User: Which surface of the target does this 69-residue minibinder cover? The target is a UPF0033 domain-containing protein from Actinomycetes, possibly just one domain of it.

Target: MGGRRAVTTVDARGLRCPAPVIRLARAAADAPPGTELTVLATDPAAVHDVPAWARMRGHEMVSATEQDGVHSLTVRTHA

Starting binder: SESEEKFIKKMQKELKKVKGSGLTEEQLRKIAKKFVKKQEKKNPEISADFYKITYSTLLAIILRWFRQN

Modelled complex:
């Protein structure tokens, strides 16, 4: 399934804490278990806020990458 | 929605207010709950699910900031 995964991308570029996490959390609330969600953020606080939120919710932190000042933070939802 | 974005802006202000406060985890949880409850009264058209999401998000951020120190 190369390149065809149903990864939902949540755009939060230009938004400041806590907006990136809230947008990700809204998407996660509607997602079945095992869903991969990526938030795009430019606020550096998201790099730390997203993993903290994921730990509290029981979600898995999958990846954190950065390109051209944009953080791509991917989590996988759990039941 | 426009109402949700205004609430998020108020959350930003509240987070700045409590950052570095020295409050305990219990005190921070009470502050977060009170803040969200007050906003829910002021903006009844915003869904209850949104308030639950914002409460848990607020707690995660506050506790992370506190624990970094």
């Amino acid at each position: 399934m190369g390149g065809r995964r149903a990864v939902t991308t949540v755009d939060a570029r230009g938004l400041r804490c806590p907006a990136p996490v809230i947008r990700l959390a809204r998407a996660a609330a509607d997602a079945p278990p095992g869903t991969e969600l990526t938030v795009l953020a430019t606020d550096p606080a998201a790099v730390h806020d997203v993993p903290a939120w994921a730990r509290m919710r029981g979600h898995e932190m999958v990846s954190a990458t950065e390109q051209d000042g944009v953080h791509s933070l991917t989590v996988r939802t759990h039941a | 929605s426009e109402s949700e974005e205004k609430f998020i802006k108020k959350m930003q202000k509240e987070l700045k207010k409590v950052k570095g406060s020295g409050l305990t985890e219990e005190q921070l949880r009470k502050i977060a709950k009170k803040f969200v409850k007050k906003q829910e009264k002021k903006n009844p058209e915003i869904s209850a699910d949104f308030y639950k999401i914002t409460y848990s998000t607020l707690l995660a951020i506050i506790l992370r900031w506190f624990r970094q120190n």

Model: The binder's first and third helices cover a mostly helical patch, formed by target residues from Arg16 to Ala29 and from His48 to Arg57. The structures and binding outcomes here are all predictions, with no affinity measurements behind them. Each variant is compared with the baseline, the best design up to that point.

User: Binder Glu4 forms a salt bridge with target Arg26, Met11 touches target Pro18 and Ile22, and Thr54 also meets Ile22. How's binding affected by Glu4Ala, Met11Ile and Thr54Tyr together?

Model: Very negatively, in the prediction, and no reliable bound arrangement emerges. Alanine cannot form the salt bridge, and tyrosine may crowd target Ile22, but the effects cannot be separated.

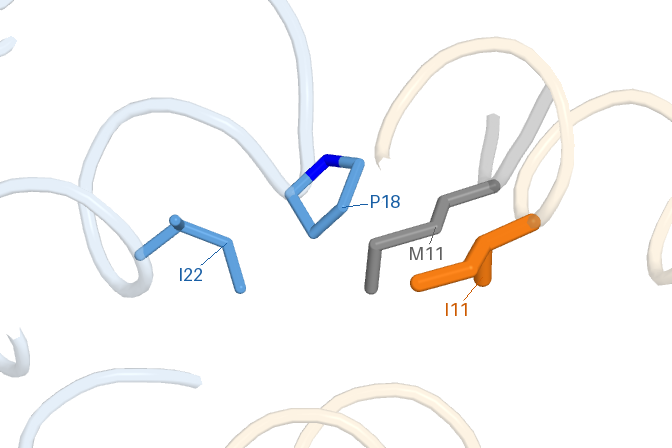
Met11Ile is shown near target Pro18 and Ile22, with the old side chain gray, the new one orange and target residues blue. Each close-up shows one of several predicted models, with close polar atoms joined by dashes; only those that persist from model to model count as bonds in the text.

User: Binder Ala60 sits against target Trp53 and Met56. Does Ala60Glu impair binding?

Model: Yes, predicted binding is severely impaired, with no dependable placement on the target. A longer, charged side chain probably fits poorly against these nonpolar residues.

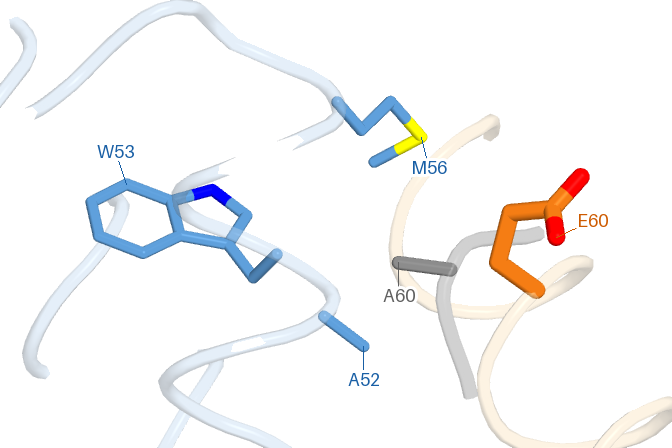
Ala60Glu is shown with target Ala52, Trp53 and Met56.

User: Binder Leu15 rests on target Pro18. Would Leu15Asn be a step backward?

Model: Yes, modelled binding worsens greatly, and the binder's position becomes uncertain. Asparagine's polar amide is probably a poor partner for the hydrocarbon ring of proline.

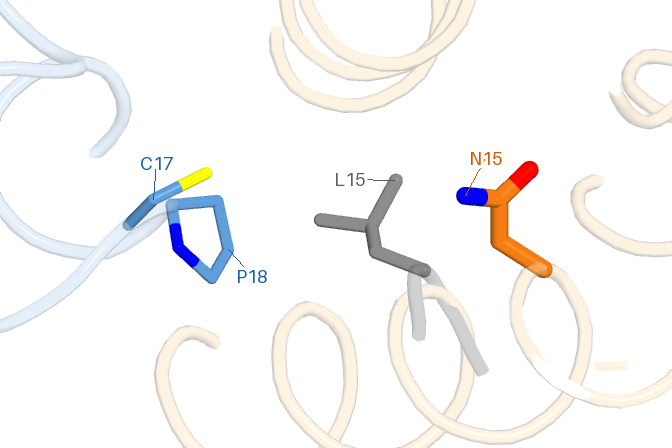
Leu15Asn, laid onto the earlier design's pose, appears with target Cys17 and Pro18.

User: Would Leu15Ile, at that same contact with target Pro18, strengthen the binder's grip?

Model: No, predicted binding stays roughly where it was, so leucine remains. Isoleucine touches target Pro18 and also Cys17. Its similar size and nonpolar character seem to let it do the same job.

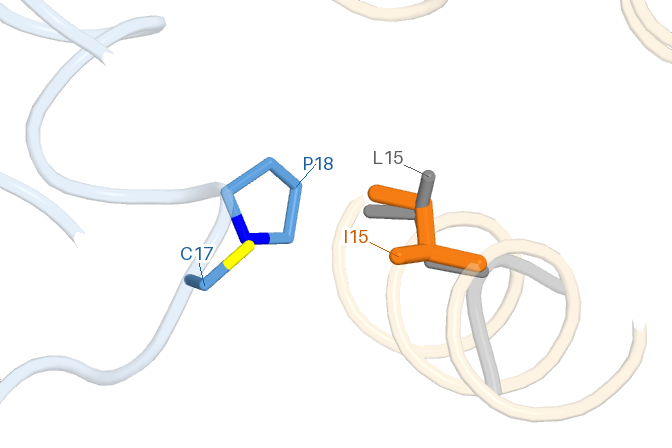
Leu15Ile is shown with target Cys17 and Pro18.

User: Binder Ile8 contacts target Ala19 and Ile22, Gln12 meets target Pro18, and Ile53 lies along target Ala25, Arg26 and Ala29. What happens to affinity with Ile8Phe, Gln12Ala and Ile53Val?

Model: Computed affinity falls sharply, and no trustworthy complex is found. Enlarging one side chain while shortening the others may spoil the fit, though none can be singled out.

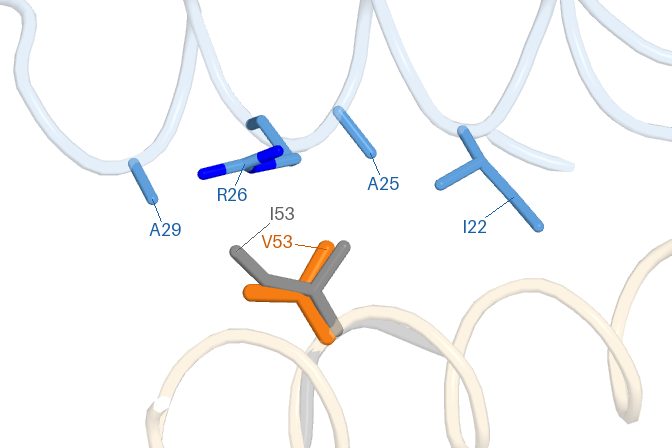
Ile53Val is shown with target Ile22, Ala25, Arg26 and Ala29.

User: Binder Glu4 pairs with target Arg26, while Ile8 and Met11 together cover target Pro18, Ala19 and Ile22. Would Glu4Ala, Ile8Leu and Met11Gln tighten or loosen the grip?

Model: Loosen it considerably, the prediction says, leaving the binding mode unresolved. The salt bridge is again impossible, but reshaping the nonpolar contacts or adding a polar group could also contribute.

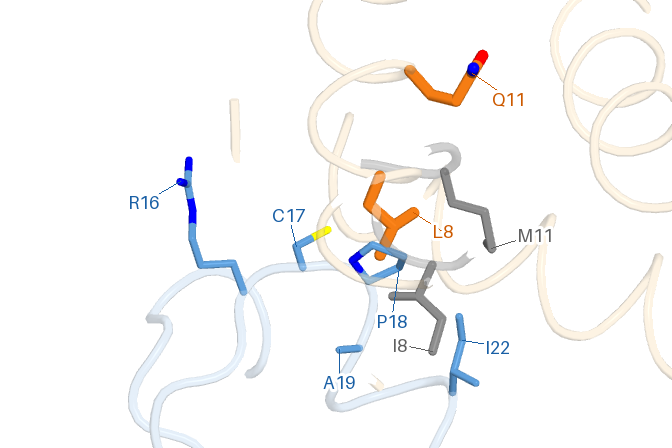
Ile8Leu and Met11Gln, laid onto the earlier design's pose, appear near target Pro18, Ala19 and Ile22.

User: Binder Ser56, in the third helix, only grazes target Met56 and Arg57. How's binding affected by Ser56Asp?

Model: Positively, as modelled, and this variant becomes the baseline. Asp56 forms a salt bridge with target Arg57, which likely explains the gain, even though binder Lys52 now lies near that same positive charge. Target Ile22 also picks up binder Ile53 and largely loses Thr54.

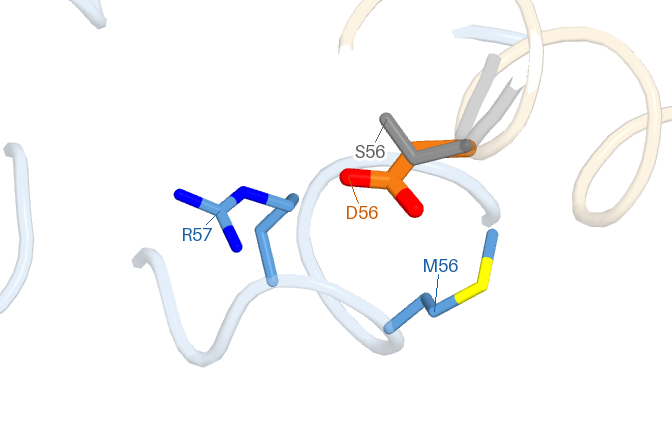
Ser56Asp is shown with target Met56 and Arg57.

User: Does Ala60Gly impair binding, given that binder Ala60 nestles against target Trp53 and Met56?

Model: Yes, predicted binding is impaired, so alanine stays. Glycine loses target Trp53 and only brushes Ala52 and Met56. Alanine's methyl group probably fills a small space there, and glycine may also make the helix less stable.

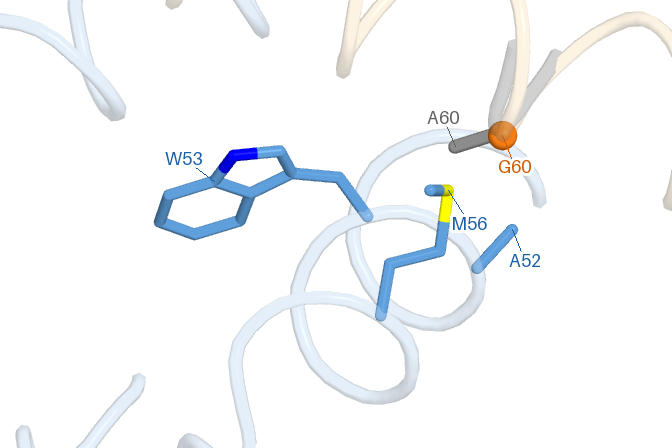
Ala60Gly is shown with target Ala52, Trp53 and Met56.

User: Would Leu15Phe be a step backward at the binder's contact with target Pro18?

Model: Yes, a big one in the prediction. Phenylalanine makes no lasting contact with the target. Binder Leu58 now reaches target Pro18, but Gln12 loses it, and binder Ile8 loses target Ile22. Alongside asparagine and isoleucine, this suggests the position needs both nonpolar character and moderate size.

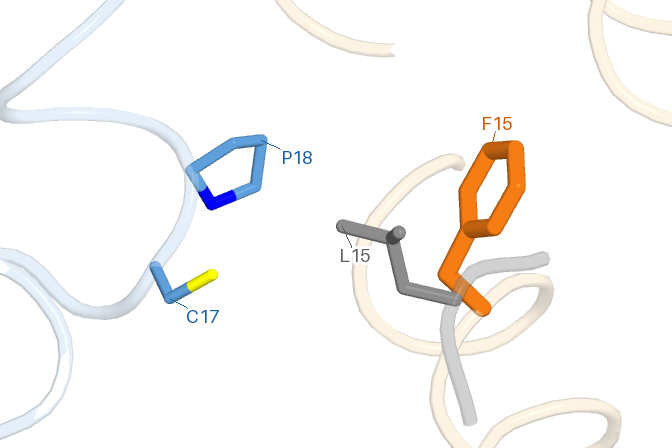
Leu15Phe is shown with target Cys17 and Pro18.

User: Would Glu4Leu strengthen the grip? Binder Glu4 still has its salt bridge to target Arg26.

Model: No, it greatly weakens the modelled grip, and the binder has no convincing placement. This substitution stands alone, so it points to the charge pair as important. Losing that pair may also have hurt the variants containing Glu4Ala.

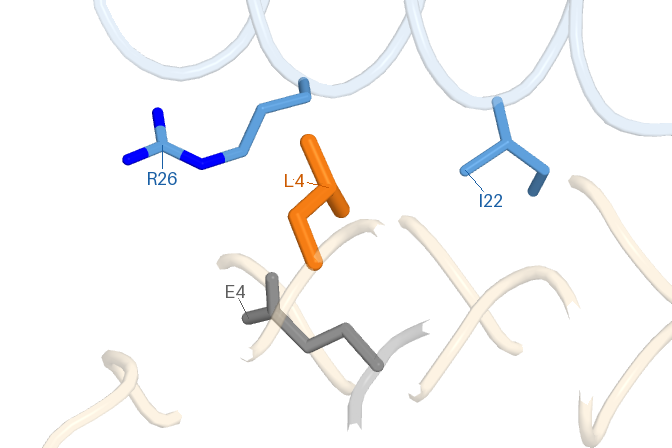
Glu4Leu is shown with target Ile22 and Arg26.

User: Binder Lys52 lies near target Arg57, Asp56 pairs with that arginine, and Leu59 touches target Met56. What happens to affinity with Lys52Pro, Asp56Ser and Leu59Phe?

Model: Predicted affinity drops steeply, with no credible bound structure. Serine gives up the salt bridge, and proline tends to disrupt a helix, but their shares and phenylalanine's are unknown.

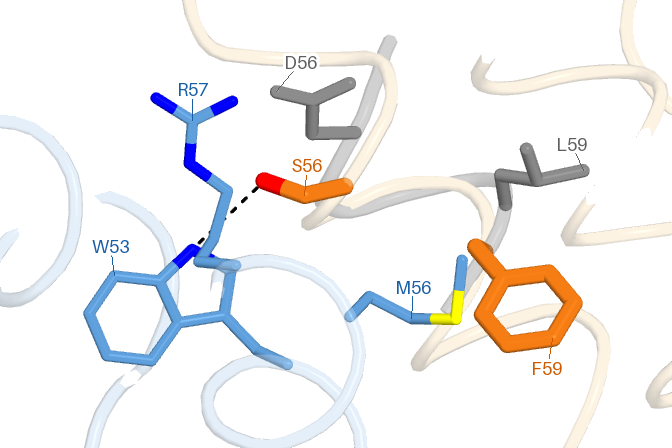
Asp56Ser and Leu59Phe are shown with target Trp53, Met56 and Arg57.

User: Binder Gln12 meets target Pro18, Thr54 skims target Ile22, and Thr57 contacts target Val21 and Ile22. Would Gln12Arg, Thr54Val and Thr57Val tighten or loosen the grip?

Model: Tighten it, by the prediction, and all three enter the baseline. Arg12 lies against target Arg16, despite their like charges, and hydrogen-bonds to the backbone of Cys17. Val54 settles against target Ile22, while Val57 keeps threonine's partners, and binder Ile8 shifts from target Ala19 to Pro18. Valine swaps threonine's hydroxyl for a methyl, which plausibly suits this nonpolar patch, but the gain belongs to the set.

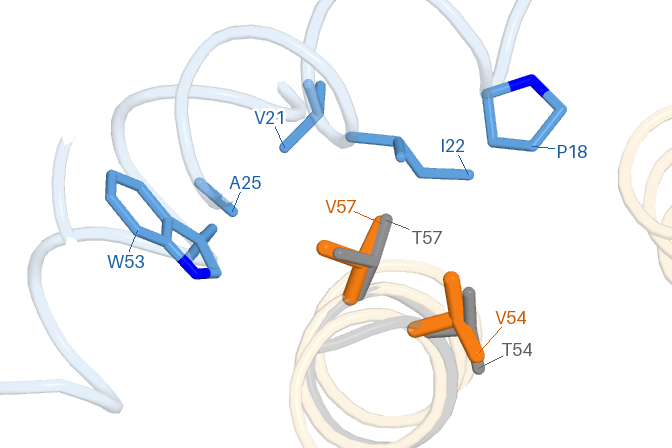
Thr54Val and Thr57Val are shown near target Val21, Ile22, Ala25 and Trp53.

User: Binder Phe66, late in the third helix, has no persistent target contact. How's binding affected by Phe66Ala?

Model: Positively, according to the prediction, so the baseline now carries it too. Alanine also stays clear of the target, and the contacts do not explain the improvement.

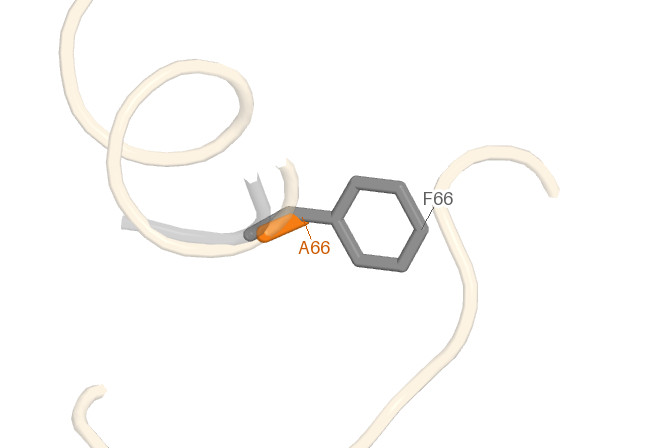
Phe66Ala is shown with no target residue close enough to draw.

User: Binder Phe35, in the second helix, also sits away from the target. Does Phe35Leu impair binding?

Model: Yes, computed binding is badly impaired. Leucine makes no stable target contact either, yet the interface rearranges: binder Met11 loses target Pro18 and Ile22, which pick up binder Ile61 and Phe50, respectively. Phe35 may support the binder's fold and so help position the contacting helices.

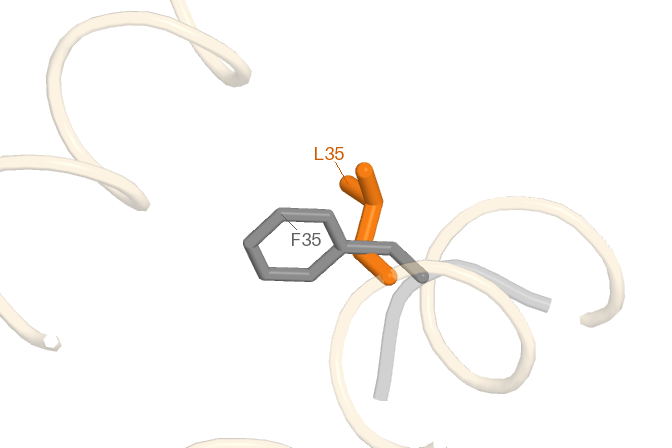
Phe35Leu is shown with no target residue in drawing range.

User: Would Arg29Thr be a step backward? Binder Arg29 is another second-helix residue without a regular target partner.

Model: No, more like standing still in the prediction, and the baseline keeps arginine. Threonine gains no partner, which fits a position with little role in binding.

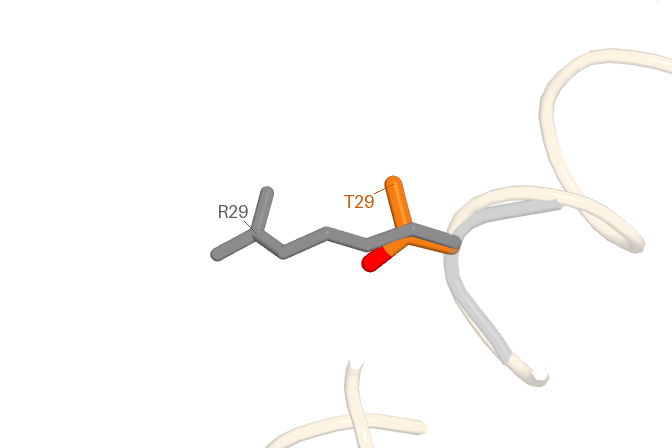
Arg29Thr is shown with no target residue nearby.

User: Binder Ile8 now covers target Pro18 and Ile22. Would Ile8Thr strengthen the grip?

Model: No, it weakens the predicted grip. Threonine touches target Ala19 instead, and binder Val54 loses target Ile22. A new salt bridge from binder Glu4 to target Arg23 does not make up the difference. The smaller, more polar side chain probably covers this patch less well.

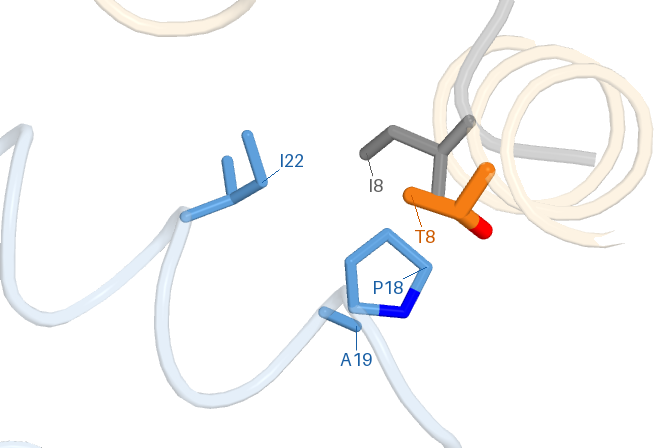
Ile8Thr is shown with target Pro18, Ala19 and Ile22.

User: Binder Met11 also contacts target Pro18 and Ile22. What happens to affinity with Met11Ala?

Model: Modelled affinity holds about steady, and methionine is retained. Alanine only just reaches target Pro18, while binder Phe50 gains contact with target Ile22, perhaps compensating. Methionine's contacts seem dispensable here, so their loss alone is unlikely to explain the Phe35Leu result.

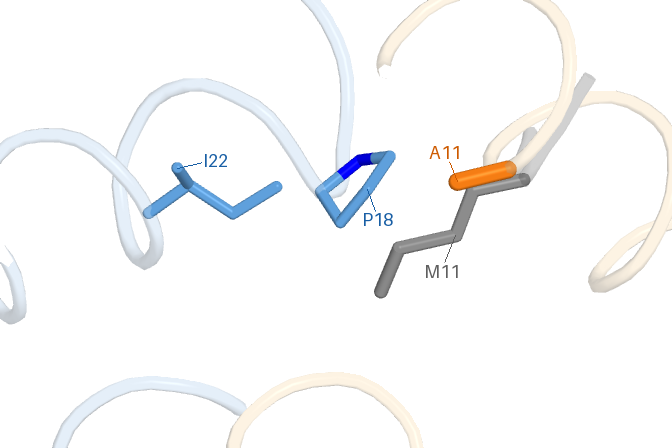
Met11Ala is shown with target Pro18 and Ile22.

User: Binder Ile8 touches target Pro18 and Ile22, whereas Gly22 in a loop and Lys30 in the second helix have no consistent target contacts. Would Ile8Thr, Gly22Lys and Lys30Arg tighten or loosen the grip?

Model: Loosen it, as predicted. Thr8 meets target Ala19 and Ile22 but not Pro18, binder Val54 again loses target Ile22, and the other new residues stay off the target. Ile8Thr is unfavorable alone, making it the likeliest cause.

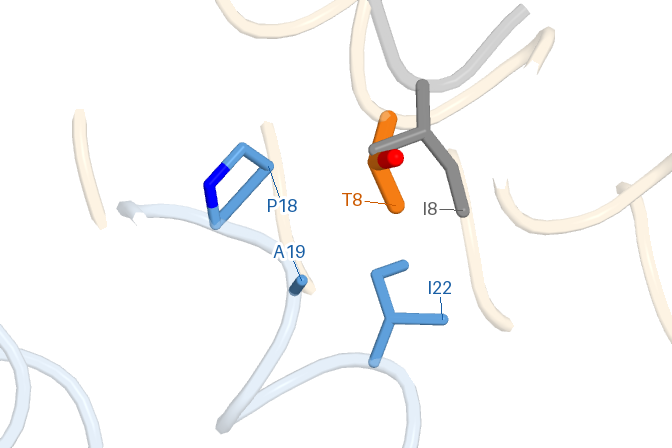
Ile8Thr from this combined variant is shown with target Pro18, Ala19 and Ile22.

User: Binder Arg12 lies beside the like-charged target Arg16 and hydrogen-bonds to the backbone of Arg16 and Cys17. How's binding affected by Arg12Asp?

Model: Very negatively, in the prediction. Aspartate makes only glancing contact with target Arg16, Cys17 and Pro18. Although its charge complements the target's arginine, it is short and cannot donate hydrogen bonds to backbone carbonyls. Reach and hydrogen bonding appear to matter more here than charge matching.

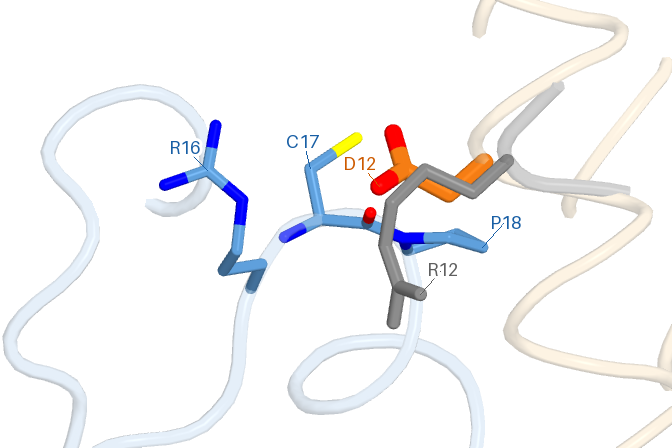
Arg12Asp is shown with target Arg16, Cys17 and Pro18.

User: Which design is best overall?

Model: The one carrying Gln12Arg, Thr54Val, Ser56Asp, Thr57Val and Phe66Ala. It is predicted to bind far better than the starting design, with a confidently modelled interface.

Final binder: SESEEKFIKKMRKELKKVKGSGLTEEQLRKIAKKFVKKQEKKNPEISADFYKIVYDVLLAIILRWARQN

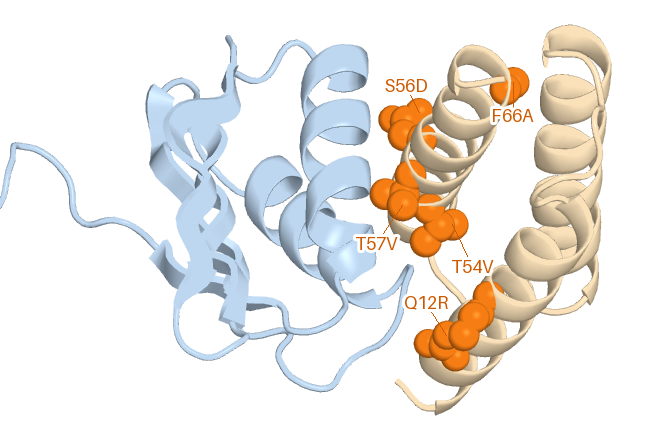
The final complex shows the target in pale blue and the binder in pale orange, with side chains that differ from the start as orange spheres.

User: What does this target want from a binder?

Model: The predictions favor a closely fitted nonpolar center over target Pro18, Val21 and Ile22. The binder supplies isoleucine at position 8, leucine or isoleucine at 15, and valines at 54 and 57, though the valines are only tested together with Arg12. Binder Met11 can shrink to alanine, whereas Ala60 seems to be the right size against target Trp53 and Met56.

Around that center, they favor acidic binder residues at 4 and 56, facing target Arg26 and Arg57, and a long hydrogen-bond donor, Arg12, reaching the backbone of target Arg16 and Cys17. Binder Arg64 also pairs with target Asp49, but is never varied. Away from the interface, they favor binder Phe35 and Ala66.

They disfavor losing the binder's acid at 4, threonine at 8, aspartate at 12, a polar or bulky aromatic side chain at 15, and glutamate or glycine at 60.